Substitutions in a minibinder against a DUF985 protein

The target is a DUF985 domain-containing protein from Actinomycetes. Its site is mostly a surface of β-strands, bordered by loops and a helix, and the 67-residue starting minibinder meets it mainly with helices 1 and 3. All structures and binding outcomes here are computed predictions, and none comes from an assay.

Target sequence: MAMSWPDASATPQEVIDRFGLEPLAIEGGWWGTIERTAAGNGIWFLMTPDGAGFSALHRLSVTETWTWLAGAPASMLLLSDASRDVTLDAARPGVVVEPGTWQGASTLGEWTLVACWCVPAFTDDCFELGARADLAARHRELAGRITELTRS

Starting binder: DESKEEFVRLMIVVLKAFFEITDEQIELLKKLFEKADEGKAEDAWFEFVREARKGEDPEEIIEKLLE

Co-folded model of the target and the binder:
């Protein structure tokens, strides 16, 4: 029957194939379209533990909601004037990220599948990739985590 | 409220991807959107996912959220 979550024992490639996911440029991970209108859009988003598989720290000028759906928990770092750690998993599946908050995430296992939804709809103009040096200077106590969630 | 409508669309898409959803259940979800206060739609969505991943029946979860 079509009523099945991705099995926790599935390989990342099996999840990629099931949802038709492609590499997400710049941010990292794998993605596929759920739906897009002018009012909002959503994607399937998959993280893996390799260097291409994490969501690099970035900020948006729109609201983005993350919802854990399957796989290992995801560790998420949110930076504004203060820092906040969020673990997304079956017990706490979601978080709403306000515009302007830096966000980055990585899986705590073999893979994590989430849905990400933007309101209003994402455009390239709303996206800013975080620079490691700038973010680490602003949040010196988190330099290690920031290094792990940036590629440059 | 456009944000509430978008959460209902997200719930429908996820339900269709992982569950056999009926037209009746879709209508219940639309009622949830109409009744939710601003900000409450995402809480209802997160609670739905939490309960569904425990194996609870989607229809029972939706009805509970409508209370």

1. The first round combines L10M, V14F, A17P and E42K. In the starting binder, Leu10 rests on target Trp117, Val14 and Ala17 on target Trp44, and Glu42 on target Val96. In this variant, predicted recognition of the target is poorer, so the starting design remains the running best. Binder positions 14 and 17 both lose Trp44, and binder Phe18 loses its backbone hydrogen bond to target Ser4. Proline may distort helix 1 and phenylalanine may be too bulky, but their effects cannot be separated.

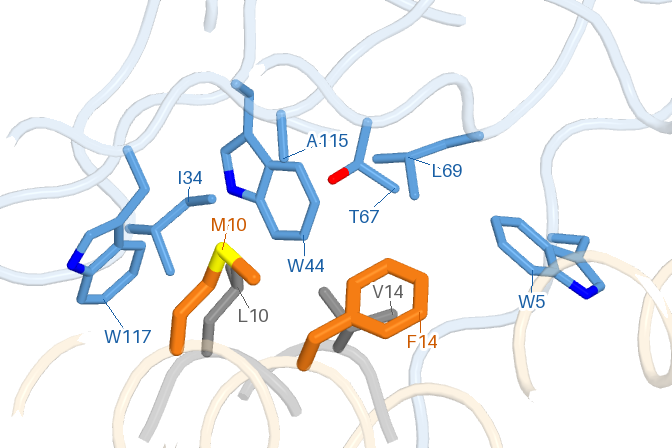
V14F and L10M near target Ile34, Trp44 and Trp117, with old side chains in gray, new ones in orange and target residues in blue. Here and below, any dashes link polar atoms that lie close in one sampled model; a bond that most other predictions lack is treated as absent in the text.

2. R9L, V14G, A17L and R53Q are made together. Binder Arg9 forms a salt bridge with target Glu35, and binder Val14 and Ala17 touch target Trp44. Binder Arg53 lies against target Trp5 and Trp68 and hydrogen-bonds to the backbone of target Leu69. The predicted outcome for binding is a steep decline. The variant cannot be placed reliably on the target, perhaps because both helices lose support at once.

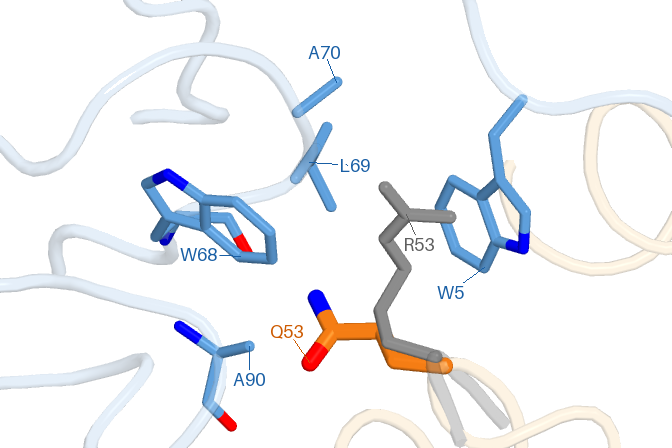
R53Q near target Trp5, Trp68 and Leu69, with the variant superimposed on the earlier design's pose.

3. S3Y enlarges a helix 1 residue that only grazes target Val119. Our model suggests that it leaves recognition essentially unaffected, and it is not kept. The tyrosine settles against Val119, but this peripheral contact apparently adds little.

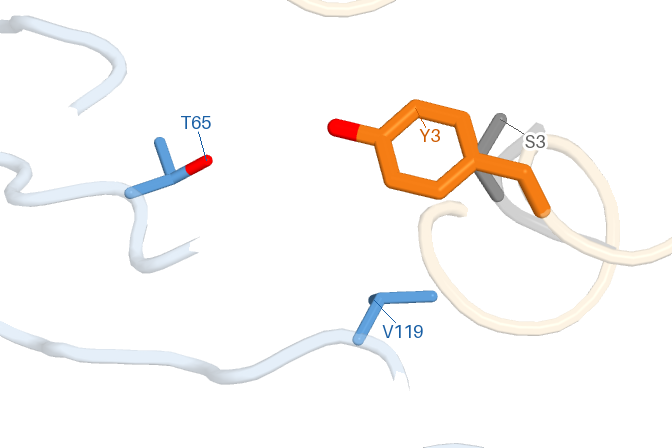
S3Y beside target Thr65 and Val119.

4. R53A shortens the helix 3 residue that reaches target Trp5, Trp68 and Leu69. It is predicted to weaken binding and is dropped. Alanine only brushes target Trp5 and Pro6, and the hydrogen bond to Leu69 is gone. The position probably needs a side chain that can both cover the tryptophans and donate that bond.

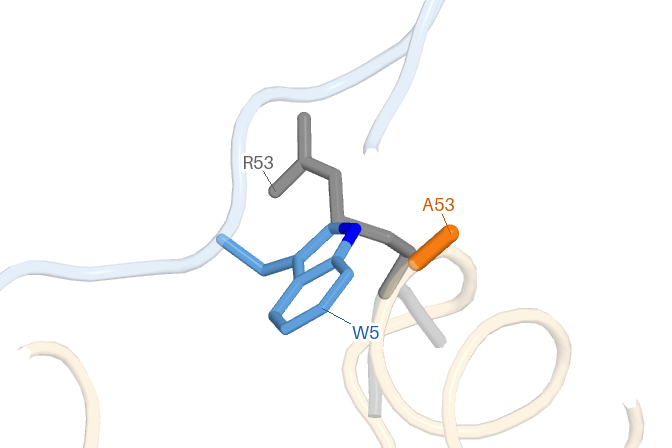
R53A near target Trp5, with the old binder superimposed on the new pose.

5. This round combines E6F, R9K and R53H. Binder Glu6 touches target Ala39 and Trp117, Arg9 pairs with target Glu35, and Arg53 spans target Trp5, Trp68 and Leu69. In this variant, predicted recognition is better, and it becomes the running best. Binder Phe6 spreads across target Glu35, Gly40, Asn41, Trp117 and Val119. Binder His53 preserves the arginine's contacts, including the hydrogen bond, and adds target Ala90, while binder Lys9 gives up the salt bridge. The broad burial of Phe6 is a plausible cause, though it is not tested alone.

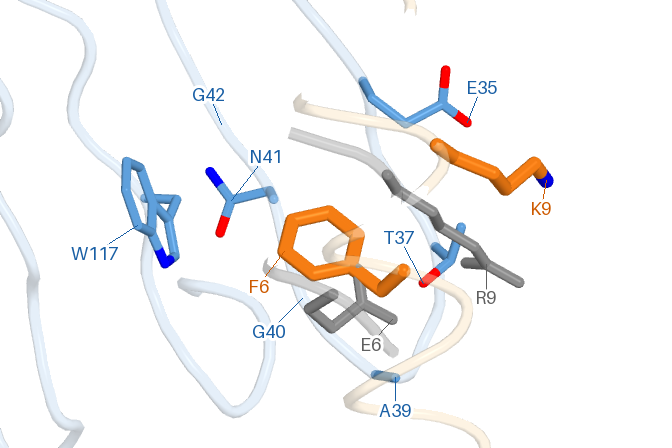
E6F and R9K near target Glu35, Gly40, Asn41 and Trp117.

6. V49H replaces a helix 3 valine resting on target Pro93. The predicted outcome for binding is a decline, and valine stays. The histidine contacts target Trp5, Trp68 and Leu69 and hydrogen-bonds to the Trp68 backbone, while binder His53 loses target Ala90. The new contacts may not repay the cost of burying a polar ring and leaving Pro93.

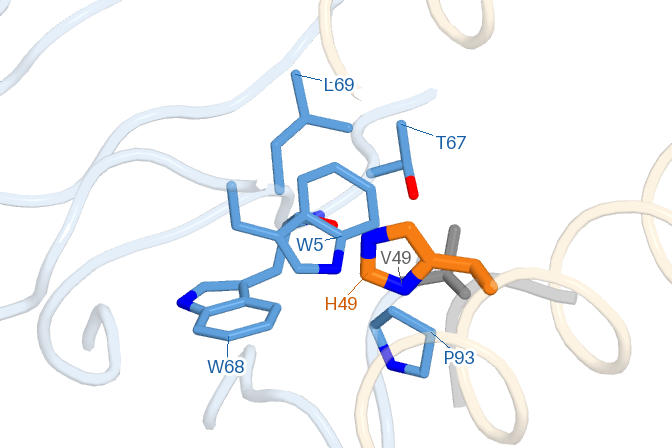
V49H among target Trp5, Trp68, Leu69 and Pro93.

7. S3D, F6W, F18W and F19L come together. Binder Ser3 grazes target Ala39 and Val119, Phe6 covers the patch around target Gly40, and binder Phe19 touches target Trp5. Binder Phe18 nestles among target Trp5, Pro6, Phe19, Trp44 and Leu69 and shares a backbone hydrogen bond with target Ser4. Our model suggests that the set hinders recognition, and it is discarded. Binder Trp18 retains only target Trp5, binder Trp6 moves off target Trp117 and Val119, and binder Leu19 has no lasting contact. The larger rings may fit less well than phenylalanine.

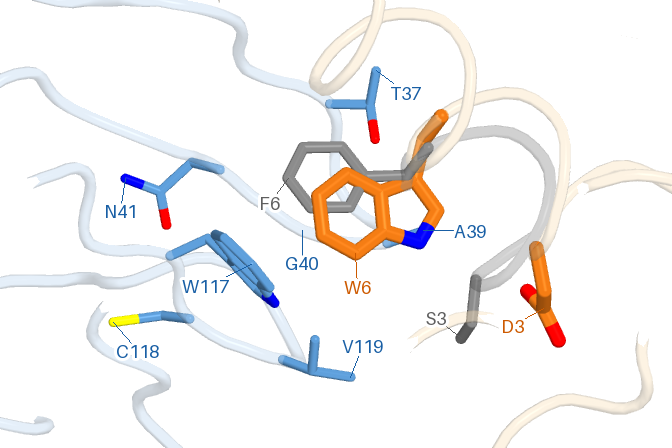
F6W and S3D near target Thr37, Ala39, Gly40 and Asn41.

8. A17S adds a hydroxyl to a helix 1 residue that touches target Trp44 and hydrogen-bonds through backbone to target Arg18. It is predicted to have no real effect on binding and is not kept. Serine makes the same contacts, suggesting that the hydroxyl finds no useful partner.

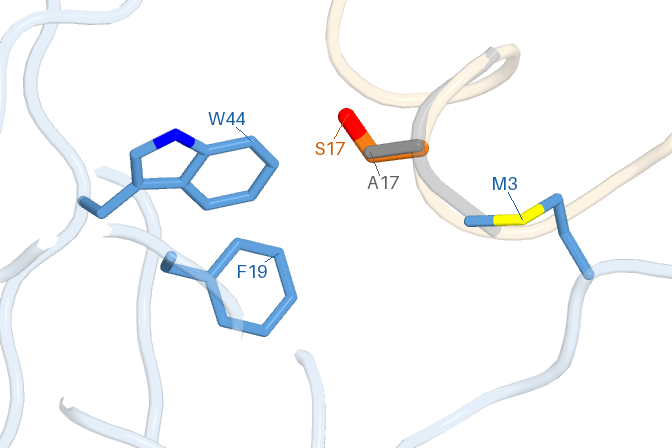
A17S beside target Phe19 and Trp44.

9. This round makes K9F, L10V, V14F and E20R. Binder Lys9 lightly touches target Glu35 and Thr37, and Glu20 touches target Met1. Binder Leu10 lies on target Ile34, Gly42 and Trp117, and Val14 on target Ile34, Trp44 and Leu69. In this variant, predicted recognition is far poorer, and the running best stands. No dependable binding mode emerges to explain why. V14F also appears in round 1, which hints at limited room there without proving it.

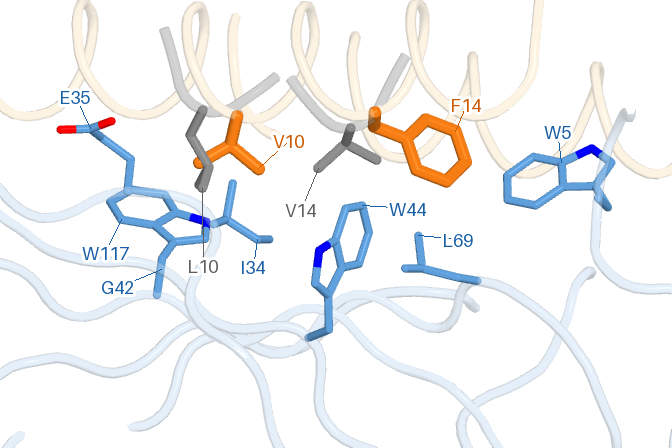
V14F and L10V near target Ile34, Trp44, Leu69 and Trp117.

10. S3A, L10V and F46G shrink three binder side chains. Ser3 skims target Ala39 and Val119, Leu10 meets target Ile34, Gly42 and Trp117, and Phe46 covers target Thr65, Thr67 and Gly94. The predicted outcome for binding is a decline, and none is retained. Binder Val10 holds only Ile34, and binder Gly46 scarcely reaches target Pro93. Removing the ring probably leaves a gap, and glycine may also loosen helix 3.

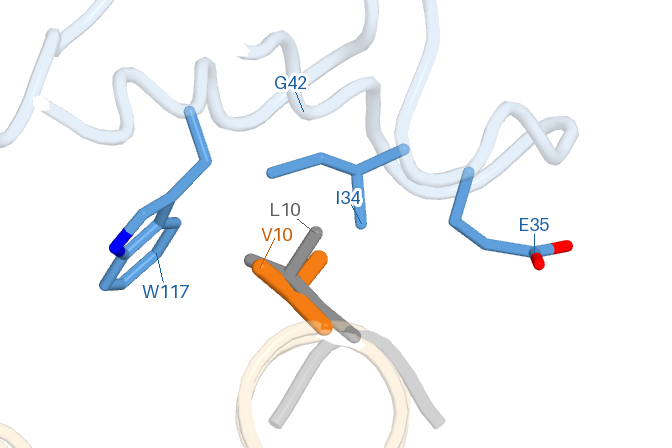
L10V near target Ile34, Gly42 and Trp117.

11. R50P replaces a helix 3 arginine lying along target Ala91 and Pro93. Our model suggests that it hinders recognition, so arginine stays. The proline still touches Pro93 and trades Ala91 for target Ala90. With so similar a footprint, the likelier cause is strain in the helix, since proline cannot donate a backbone hydrogen bond.

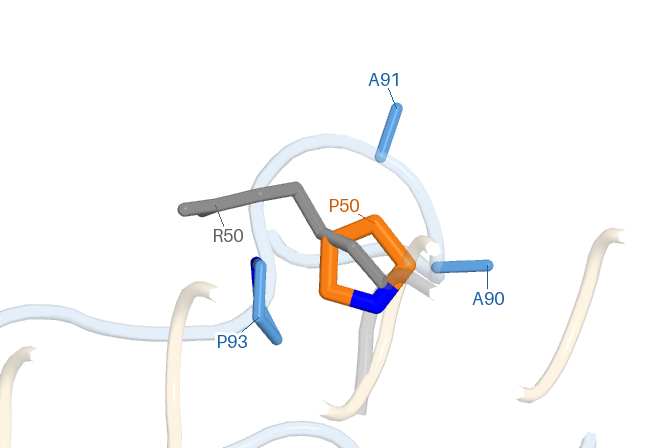
R50P beside target Ala90, Ala91 and Pro93.

12. A52S alters a helix 3 alanine that touches target Trp5. It is predicted to improve binding and joins the running best. Serine keeps the contact and adds a hydrogen bond to Trp5, which probably accounts for the gain.

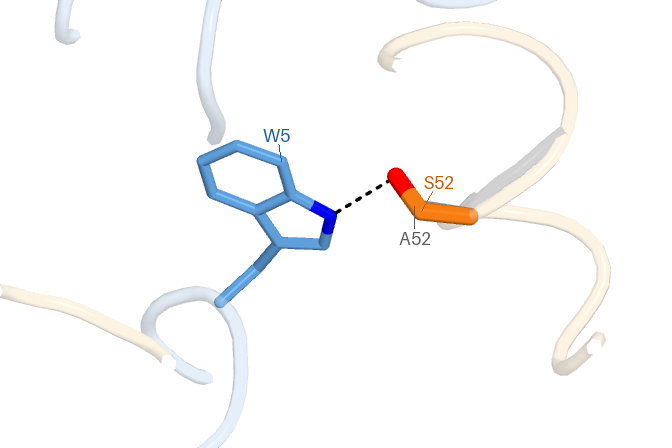
A52S beside target Trp5.

13. A17E places an acid at the binder position next to target Arg18 and Trp44. In this variant, predicted recognition is about the same, and alanine stays. The glutamate forms a salt bridge with Arg18 and also touches target Phe19. The contacts do not explain why this brings no gain.

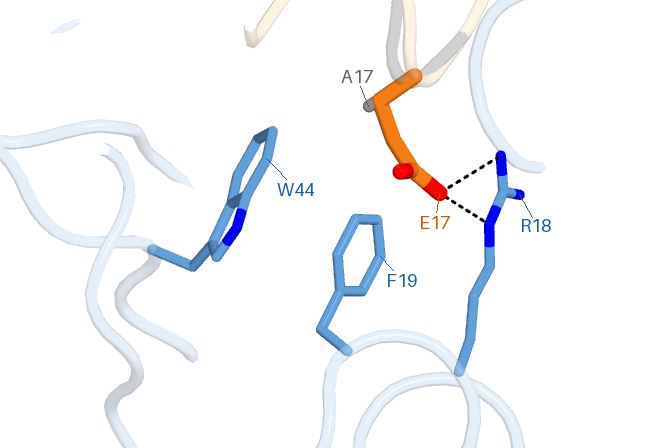
A17E near target Arg18, Phe19 and Trp44.

14. S3E, F7E, L10V and F46H are combined. Binder Ser3 grazes target Ala39 and Val119, and Phe7 rests on target Trp117. Binder Leu10 meets target Ile34, Gly42 and Trp117, and Phe46 covers target Thr65, Thr67 and Gly94. The predicted outcome for binding is an improvement, and all four are carried forward. Binder His46 hydrogen-bonds to target Thr67 and the backbone of target Trp66 while lying on target Pro93 and Gly94. Binder Glu7 hydrogen-bonds to Trp117, both new glutamates touch Val119, and binder Val10 keeps Ile34 and Trp117. Polar side chains may satisfy groups that the phenylalanines could only cover, though no substitution is isolated. L10V, also present in rounds 9 and 10, is evidently tolerable in this setting.

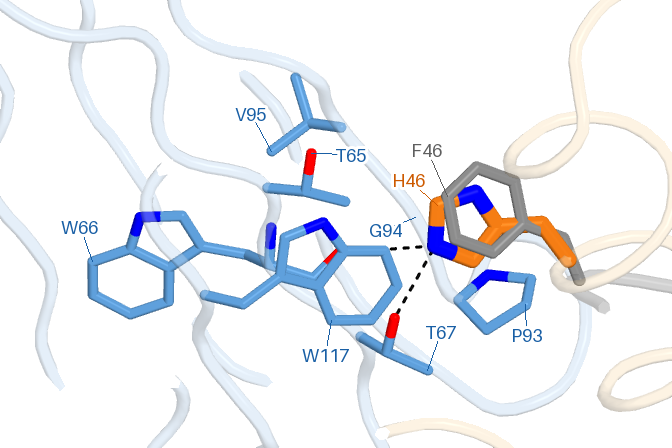
F46H near target Trp66, Thr67, Pro93 and Gly94.

15. E42V replaces a helix 3 glutamate touching target Val96. Our model suggests that recognition is essentially unaffected, and glutamate stays. Valine makes only glancing contact with target Thr65, Val96 and Trp117, and is probably too short to bury much surface.

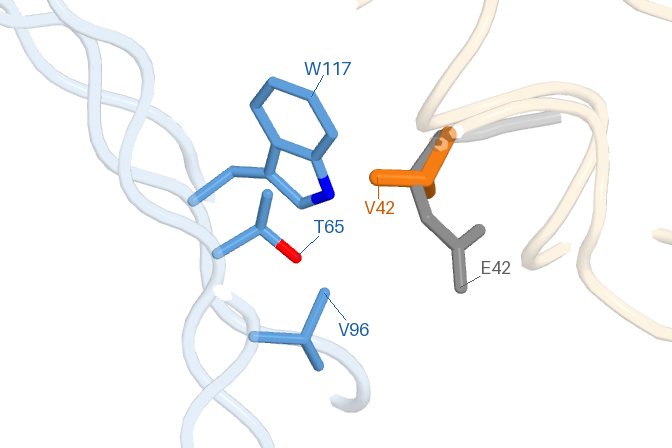
E42V near target Thr65, Val96 and Trp117.

16. A17E is tried on the updated running best, where alanine still contacts target Arg18 and Trp44. It is predicted to improve binding and is kept. The salt bridge to Arg18 forms again, and this time binder Phe18 gains target Leu69 and Leu113. Because round 13 has the same bridge, its value seems to depend on the surrounding interface, perhaps on how the round 14 substitutions seat helix 1.

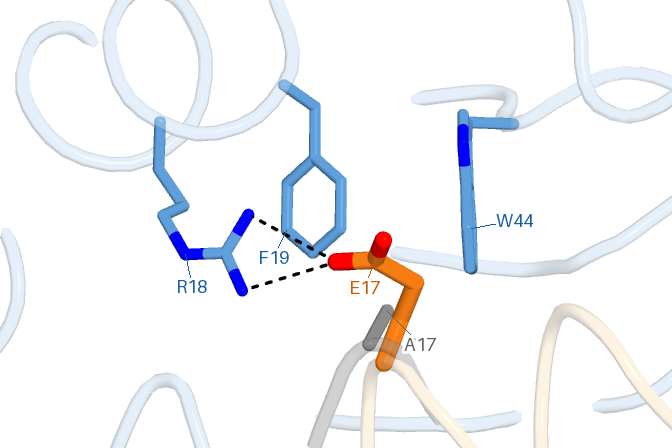
A17E beside target Arg18, Phe19 and Trp44.

17. This round combines E3M, F6R and E42L. Binder Glu3 touches target Val119, Phe6 covers target Glu35, Thr37, Ala39, Gly40, Asn41 and Val119, and Glu42 hydrogen-bonds to target Thr65. In this variant, predicted recognition is far poorer, and it is set aside. Binder Arg6 keeps only Ala39 and Gly40, and binder Leu42 exchanges the hydrogen bond for contact with target Trp117. Binder Glu7 also loses its bond to Trp117. Loss of the Phe6 ring is a likely contributor, although the set is tested only as a whole.

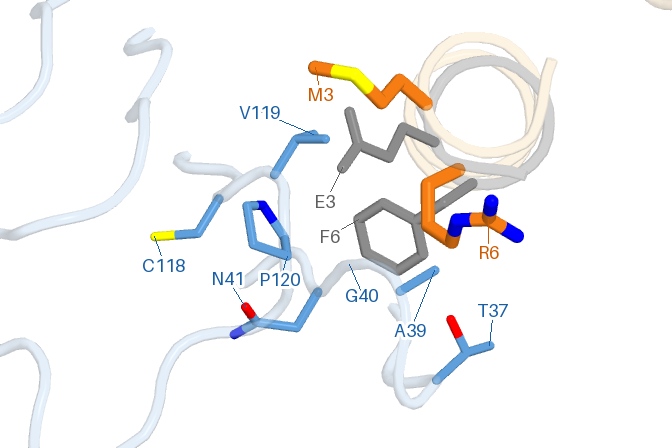
F6R and E3M near target Ala39, Gly40 and Val119.

The overall best is the round 16 design, carrying S3E, E6F, F7E, R9K, L10V, A17E, F46H, A52S and R53H. It is predicted to bind far better than the starting design, with a confidently modelled interface.

Final binder: DEEKEFEVKVMIVVLKEFFEITDEQIELLKKLFEKADEGKAEDAWHEFVRESHKGEDPEEIIEKLLE

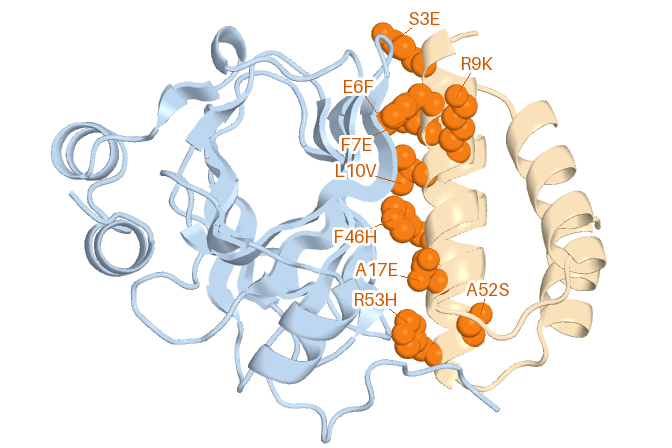
The final complex, with the target in pale blue, the binder in pale orange and side chains that differ from the start as orange spheres.

On binder helix 1, the predictions favor two phenylalanines: one at position 6, over target Glu35 to Asn41, and one at 18, among target Trp5, Phe19, Trp44 and Leu69. Between them, compact aliphatic residues at 10, 13 and 14 cover target Ile34, Trp44 and Trp117. Glutamates at 7 and 17 pair with target Trp117 and Arg18, though the benefit at 17 depends on context.

On helix 3, they favor rings that also form hydrogen bonds: binder Trp45 and His46 at target Thr67, and binder His53 at the backbone of target Leu69. Valine suits position 49 against target Pro93. Serine is favored at 52, although its bond to target Trp5 is not evident in the final model.

The predictions argue against alanine at binder position 53, histidine at 49 and proline at 50. On evidence from combined substitutions only, they also disfavor replacing Phe6 or Phe18, phenylalanine or glycine at 14, proline at 17 and glycine at 46.